Biochemist: This site on a DUF7000 family protein from Thomasclavelia spiroformis mixes aromatic rings, arginines and an exposed strand backbone. A nanobody has to cover the greasy parts while replacing the hydrogen bonds that polar groups would otherwise make with water.

The target is: MSCTGNISFGYLDYTYFSFFNTFLRDQKLRFGVVLNHRKMQIELWLMGQNANVQKKYLEILKNSKWNSDRNKMPRYSVLEVVLENQIDFNNKKRMIENIITQALSLSQEIQQYLKRVE

The starting nanobody is: QVQLVESGGGLVQPGGSLRLSCAASGSDFDFSDMGWYRQAPGKQRELVAHIIPNGLTNYADSVKGRFTISRDNAKNTVYLQMNSLKPEDTAVYYCNEERGYEVTSSVPLLPPKTSWGQGTQVTVSS

Modelled complex:
């Protein structure tokens, strides 16, 4: 989480890093790996660049397997998936490697969905 | 090449307010994460506030409720409104731009490039 490898739970609402590729950038989208400080879990977020993009992709994703069970959509993301719900500070390297692998794999699945339902 | 220019620093009494500005040029501002960091003498640079393109903000606990970060994408400018200033807020304040990891395969390869301004001094003193 972050390039520094440091997590400051008492100083920030959340800690994250973001990633994108050409397809995502062209769609004004990006992913974020987010440490949710309230739930103490790590999540993958898909985020639009602005309100219009948020609205567009919330509509596209509303019936997807990732969003169909949600009663209330978040304000700053169009999709949120839990990657890890038990943070292990004693095994940070292995946990981080697993989180990155999951995030990239899931991001490819989500991107393929987006390409199919346009 | 990205250039970030901070302004708005100065000397203010405790309880006062200042508004910092950071004008960006040569950047993909609408896609960039923007932030304010500060560094007091002899201390490490620390994150104060951060804002991503869609408006989501993040604040250090020490400034929550007192500072507000905002961005104006039309002007390629990020702001930090600082209210209820304390002597502990004395530092050089730096604007920061970061774009995230660009992934060309399944795994990120390099840390994202970041850009820094030259800083603006804020002094809170009687």
């Amino acid at each position: 989480m972050s390039c520094t490898g440091n997590i400051s739970f008492g100083y920030l609402d959340y800690t994250y890093f973001s990633f994108f590729n050409t397809f995502l950038r062209d769609q004004k989208l990006r992913f974020g790996v987010v440490l949710n400080h309230r739930k103490m879990q790590i999540e993958l977020w898909l985020m639009g660049q602005n309100a219009n993009v948020q609205k567009k992709y919330l509509e596209i994703l509303k019936n997807s397997k990732w969003n169909s069970d949600r009663n209330k959509m978040p304000r700053y993301s169009v999709l949120e998936v839990v990657l890890e719900n038990q943070i292990d500070f004693n095994n940070k390297k292995r946990m981080i490697e697993n989180i990155i692998t999951q995030a990239l794999s899931l991001s490819q699945e989500i991107q393929q969905y987006l390409k199919r339902v346009e | 090449q990205v250039q970030l220019v901070e302004s708005g620093g100065g000397l203010v009494q405790p309880g006062g307010s200042l508004r910092l500005s950071c004008a960006a040029s040569g950047s993909d501002f609408d896609f960039s994460d923007m932030g304010w960091y500060r560094q007091a003498p002899g201390k490490q640079r620390e994150l104060v506030a951060h804002i991503i393109p869609n408006g989501l903000t993040n604040y250090a606990d020490s400034v929550k409720g007192r500072f507000t970060i905002s961005r104006d994408n039309a002007k390629n400018t990020v702001y930090l409104q600082m209210n209820s200033l304390k002597p502990e807020d004395t530092a050089v304040y730096y604007c920061n731009e970061e774009r995230g990891y660009e992934v060309t395969s399944s795994v990120p390869l390099l840390p994202p490039k970041t850009s820094w301004g030259q800083g603006t001094q804020v002094t809170v003193s009687s």

Structural biologist: Structures and binding outcomes alike are computed here, and none is measured. Numbering is sequential along each chain, with no antibody scheme. Initially, the binder's CDR1 meets target Phe20, Arg25 and Arg30, CDR2 covers the patch around target Tyr16 and Tyr76, and CDR3 pairs with the backbone of target Ser18 and Phe20.

Biochemist: With methionine in place of Ile52 and tyrosine in place of Pro53, does the binder hold on any differently?

Structural biologist: Yes, it is predicted to lose hold. In CDR2, Met52 keeps isoleucine's contacts with target Tyr16 and Met47. Tyr53 still meets target Arg30 and adds hydrogen bonds to the target backbone at Lys28 and Met47. These contacts don't explain the loss. The starting design remains the incumbent, our best so far.

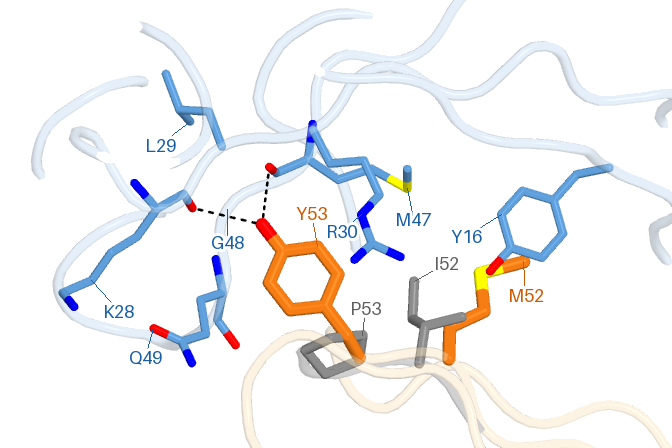
Tyrosine in place of Pro53 and methionine in place of Ile52, with old side chains gray, new ones orange, and target residues, including Tyr16, Arg30 and Met47, blue. In every panel, a dashed line is a polar contact in that particular model; the text follows the consensus of the predictions, so the two can differ.

Biochemist: How does a mutant rank with tyrosine in place of Phe31 and prolines in place of Asn54 and Glu102?

Structural biologist: Far below the incumbent in predicted binding. Tyr31 hydrogen-bonds to the backbone of target Leu29 but leaves target Phe20. Pro54, lacking a donor, loses asparagine's bond to the backbone of target Tyr76, while Pro102 stays against target Phe20. Either lost contact could matter.

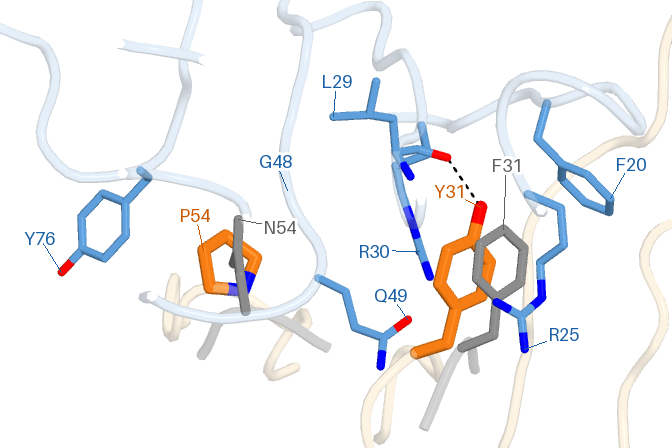
Tyrosine in place of Phe31 and proline in place of Asn54, with target Phe20, Leu29 and Tyr76.

Biochemist: Does binding rise with isoleucine in place of Tyr59, lysine in place of Arg99 and alanine in place of Tyr101?

Structural biologist: No, predicted binding stays about flat. Positions 59 and 99 only graze the target, before and after. Ala101 gives up target Cys3 and Phe19 but keeps the backbone bonds to target Ser18 and Phe20, suggesting that this pairing matters more than the ring.

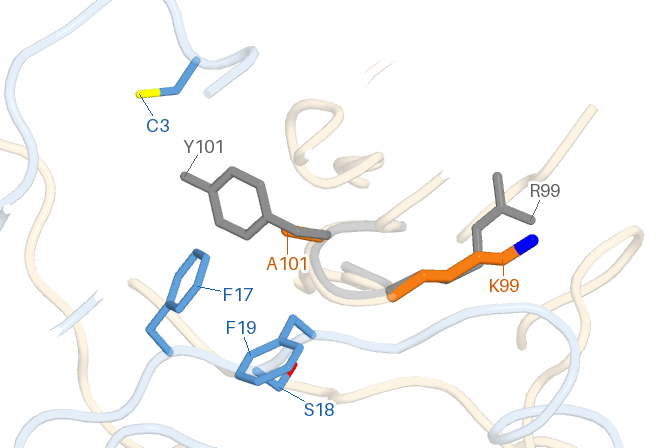
Alanine in place of Tyr101 and lysine in place of Arg99, with target Phe17, Ser18 and Phe19.

Biochemist: Are phenylalanines in place of His50 and Gly55, with valine in place of Tyr59, tolerated?

Structural biologist: No, predicted affinity is lost. His50 rests against target Tyr16, whereas Phe50 finds no lasting partner. Position 55 still only brushes target Tyr76, and Val59 loses its marginal contacts. The smaller, polar histidine may suit that tyrosine better.

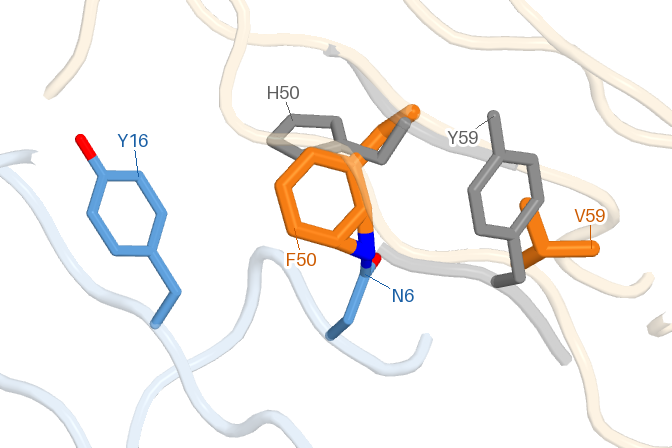
Phenylalanine in place of His50 and valine in place of Tyr59, with target Asn6 and Tyr16.

Biochemist: Does the grip change with tyrosine in place of Asp30, tryptophan in place of Ile52 and methionine in place of Pro108?

Structural biologist: Yes, the modelled grip weakens. Tyr30 trades a backbone hydrogen bond to target Gln49 for packing. Trp52 keeps target Met47 but loses target Tyr16, and position 108 remains unengaged. Given the methionine mutant too, compact, branched isoleucine may fit position 52 best.

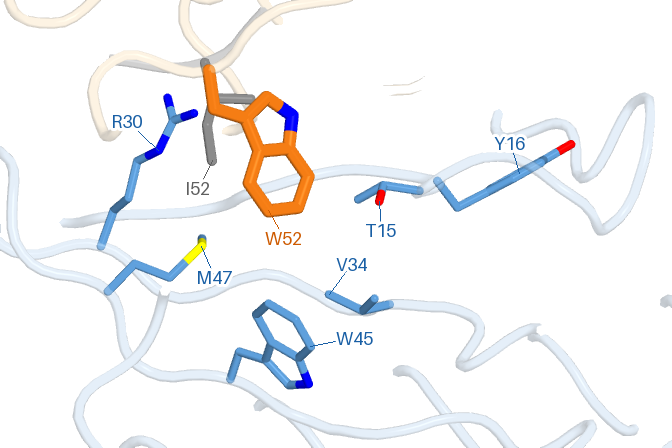
Tryptophan in place of Ile52, with target Tyr16, Trp45 and Met47.

Biochemist: Where would you rank asparagine in place of Asp30, with threonines in place of Phe31 and Gly100?

Structural biologist: Far below the incumbent, as computed. The mutant has no reliable placement on the target, so I can't describe new contacts. Threonine probably cannot replace the broad ring that Phe31 lays against target Phe20, Arg25 and Arg30, but the other mutations may contribute.

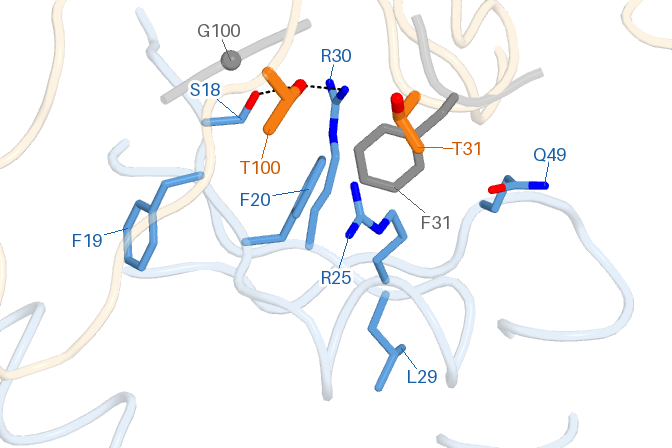
Threonines in place of Phe31 and Gly100, with target Phe20, Arg25 and Arg30.

Biochemist: Does binding rise with tryptophan in place of Phe31 and isoleucine in place of Leu56?

Structural biologist: No, it is predicted to fall. Trp31 keeps phenylalanine's partners and reaches target Lys28 and Leu29. Ile56 meets target Tyr14, Trp45 and Tyr76, just as leucine does. The contacts offer no clear cause.

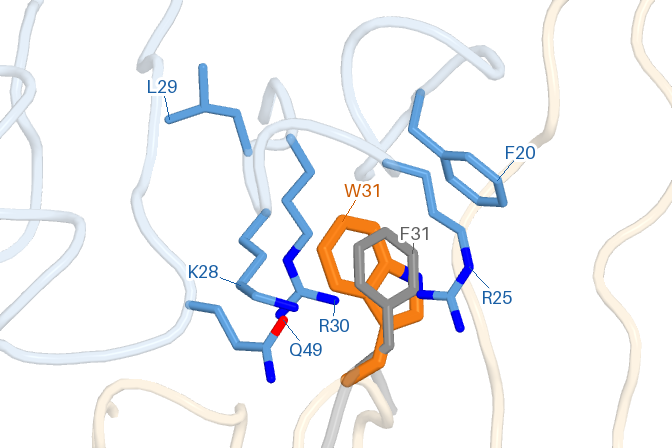
Tryptophan in place of Phe31, with target Phe20, Lys28 and Leu29.

Biochemist: Does the binder tolerate glutamine in place of Arg99 and proline in place of Gly100?

Structural biologist: Yes, and predicted affinity even improves. Gly100 only skims target Ser18 and Phe20, whereas proline settles against both and may stiffen CDR3 beside its paired backbone. Gln99 lightly touches target Arg25, and removing a positive charge near it could also help. Both mutations enter the new incumbent.

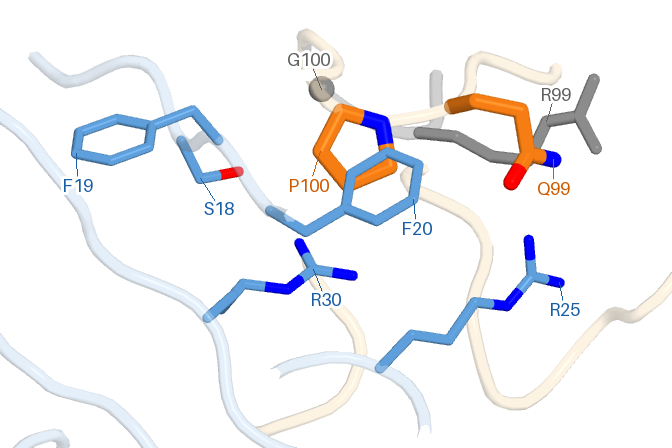
Proline in place of Gly100 and glutamine in place of Arg99, with target Ser18, Phe20 and Arg25.

Biochemist: Is the hold any different with tyrosine in place of Phe31 and phenylalanines in place of Tyr101 and Val103?

Structural biologist: Yes, it is expected to loosen. Tyr31 adds a bond to the backbone of target Leu29, Phe101 keeps tyrosine's contacts, and Phe103 extends beyond valine's packing to target Phe20 and Asn21. The binder shifts on the target, perhaps to accommodate the added bulk.

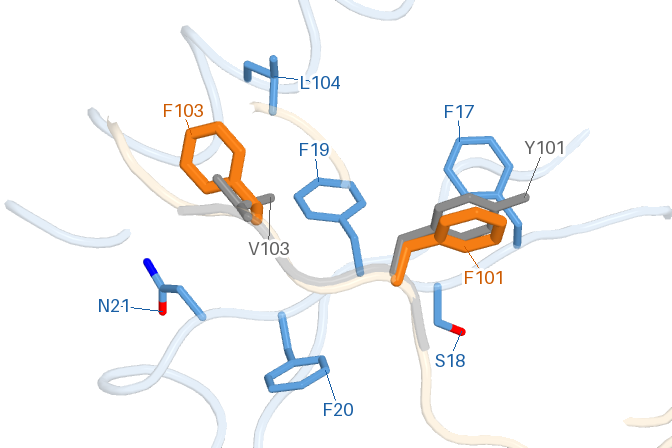
Phenylalanines in place of Tyr101 and Val103, with target Phe17, Phe19 and Leu104.

Biochemist: How does proline in place of Glu102, with glutamate in place of Pro108, rank?

Structural biologist: Above the incumbent in predicted binding, so both carry forward. Pro102 keeps the contact with target Phe20, while Glu108 loses a faint one with target Leu104. Binder Pro100 gains target Phe19 and Arg30. Pro102 may help preshape the loop, and its earlier poor showing may reflect the accompanying mutations.

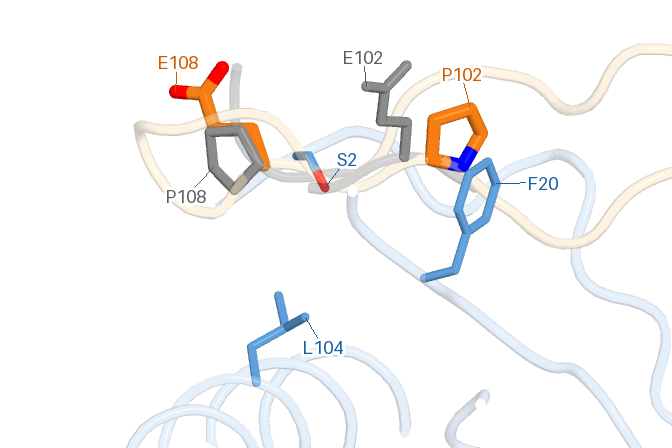
Proline in place of Glu102 and glutamate in place of Pro108, with target Phe20 and Leu104.

Biochemist: Does binding rise with serine in place of Pro53, phenylalanine in place of Tyr59 and threonine in place of Leu109?

Structural biologist: No, computed binding falls steeply. Leu109 nestles among target Phe17, Phe19, Ile100 and Leu104, and the smaller, polar threonine abandons them. Ser53 swaps packing for a hydrogen bond with target Arg30, and position 59 stays peripheral. Uncovering that hydrophobic patch is the likeliest cost, although CDR2 also loses contacts.

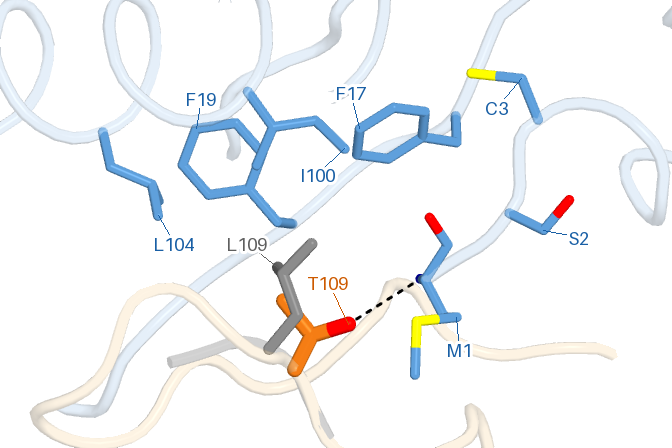
Threonine in place of Leu109, with target Phe17, Phe19, Ile100 and Leu104.

Biochemist: Are leucine in place of Asp28 and tyrosine in place of Phe31 tolerated?

Structural biologist: No, modelled affinity drops. Leucine cannot keep aspartate's salt bridge to target Arg25. Tyr31 retains phenylalanine's contacts and again bonds to the backbone of target Leu29, which apparently does not compensate.

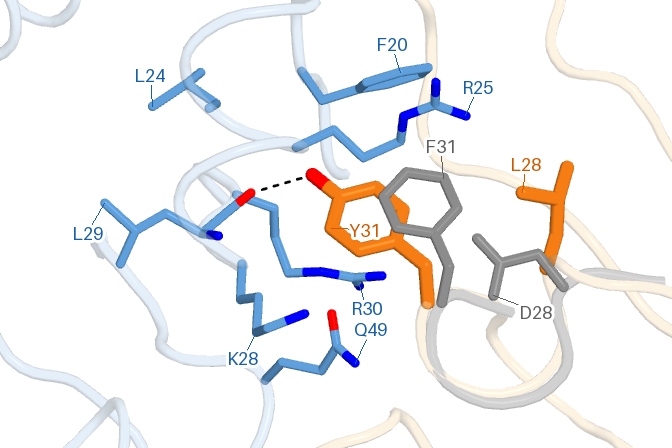
Tyrosine in place of Phe31 and leucine in place of Asp28, with target Phe20, Arg25 and Leu29.

Biochemist: With glycine in place of Tyr59 and tryptophan in place of Val107, does the binder hold differently?

Structural biologist: Not really; the predicted hold is about the same, and the incumbent stays. Position 59 still makes only glancing contacts. Trp107 keeps target Gln108 but exchanges target Leu104 for Ser107 and Gln111, plausibly an even trade.

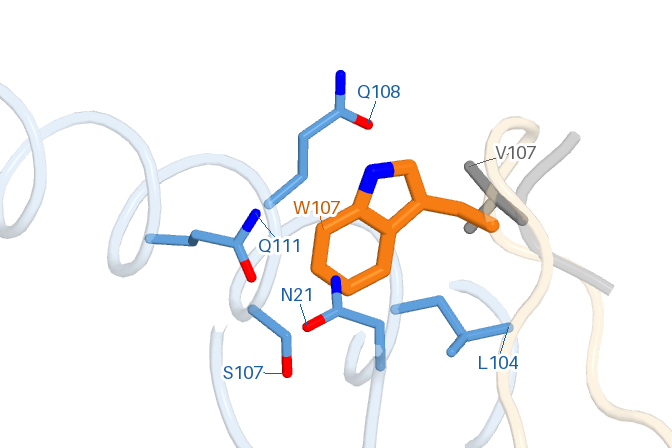
Tryptophan in place of Val107, with target Leu104, Ser107, Gln108 and Gln111.

Biochemist: Where do tryptophans in place of Phe31 and Tyr101, with aspartate in place of Asn54, rank?

Structural biologist: Below the incumbent, by prediction. Trp31 adds target Lys28 and Leu29, and Trp101 trades target Ile7 for Met1. Asp54 loses asparagine's bonds to the backbone of target Gln49 and Tyr76, and lies against target Gln49 and Asn50. An unpaired charge there may be costly, as may the larger rings.

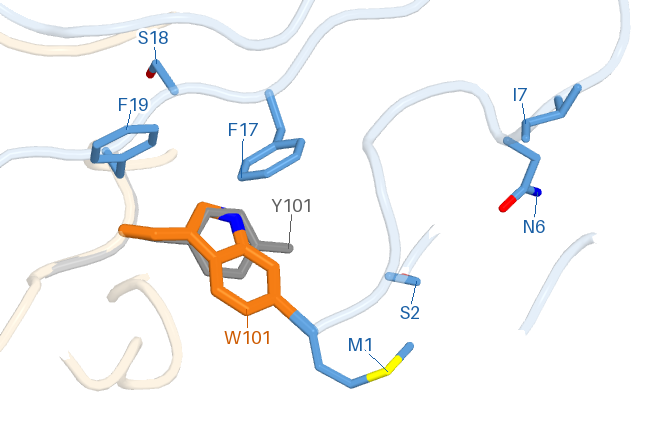
Tryptophan in place of Tyr101, with target Met1, Ile7, Phe17 and Phe19.

Biochemist: Does binding rise with asparagine in place of Ser32, isoleucine in place of Asn54 and valine in place of Leu110?

Structural biologist: Yes, predicted binding rises, and this mutant becomes the incumbent. Ile54 gives up asparagine's hydrogen bonds to fit against target Asn50, Gln54 and Tyr76, while binder His50 and the Leu56 backbone gain hydrogen bonds to target Tyr16. Positions 32 and 110 hardly engage either way, so better CDR2 seating is a plausible reason, though Ile54 is not tested alone.

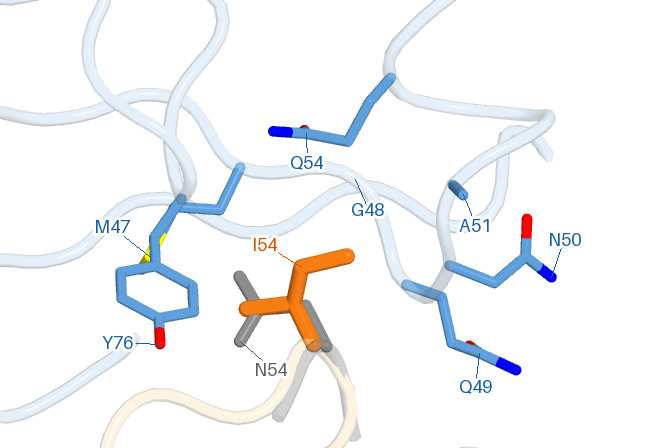
Isoleucine in place of Asn54, with target Asn50, Gln54 and Tyr76.

Biochemist: Are aspartate in place of Phe31 and valine in place of Pro100 tolerated?

Structural biologist: No, predicted affinity drops sharply. Asp31 leaves target Phe20 and Arg25 for hydrogen bonds with target Gln49 and Asn50. Of proline's partners, Val100 keeps only target Phe20. The binder shifts, and its Asp28 loses the salt bridge to target Arg25. Removing both rings probably unseats this region.

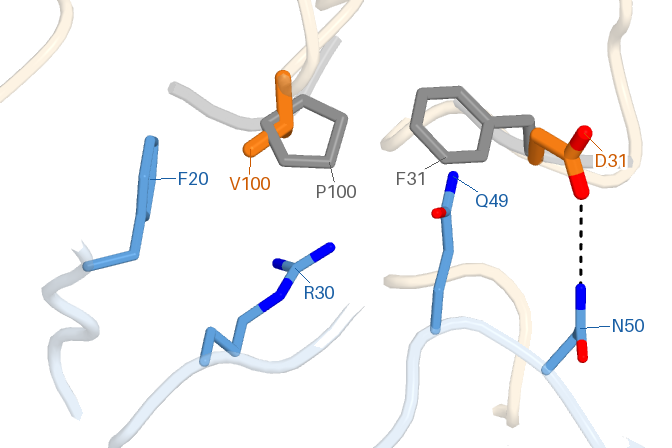
Valine in place of Pro100 and aspartate in place of Phe31, with the old binder laid onto the new pose beside target Phe20, Arg30, Gln49 and Asn50.

Biochemist: Which design is best overall?

Structural biologist: The one carrying Asn32, Ile54, Gln99, Pro100, Pro102, Glu108 and Val110. It is predicted to bind far better than the start, with a confidently modelled interface.

Its sequence is: QVQLVESGGGLVQPGGSLRLSCAASGSDFDFNDMGWYRQAPGKQRELVAHIIPIGLTNYADSVKGRFTISRDNAKNTVYLQMNSLKPEDTAVYYCNEEQPYPVTSSVELVPPKTSWGQGTQVTVSS

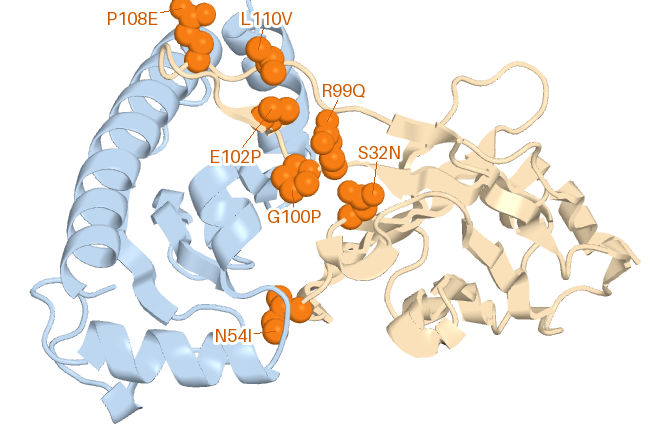
The whole final complex, with the target pale blue, the binder pale orange and side chains that differ from the start as orange spheres.

Biochemist: So what does this target want from a binder?

Structural biologist: The predictions favor a CDR3 whose positions 101 and 103 pair with the backbone of target Ser18 and Phe20, with prolines at 100 and 102. Aliphatic Val103 and Leu109 cover the patch around target Phe19 and Leu104. In CDR1 they favor Phe31 against target Phe20, with Asp28 and Asp33 neutralizing target Arg25 and Arg30. In CDR2 they favor His50 beside target Tyr16 and compact nonpolar side chains at 52, 53, 54 and 56. The binder's side chains at 59, 101 and 107 appear more negotiable.

They argue against a small polar residue at binder position 109, extra bulk at 52, 53 or 103, and losing the charge at 28. Every mutant replacing Phe31 fares worse, even with another aromatic ring that adds contacts. Because the mutations come in groups, each single-position preference remains an inference.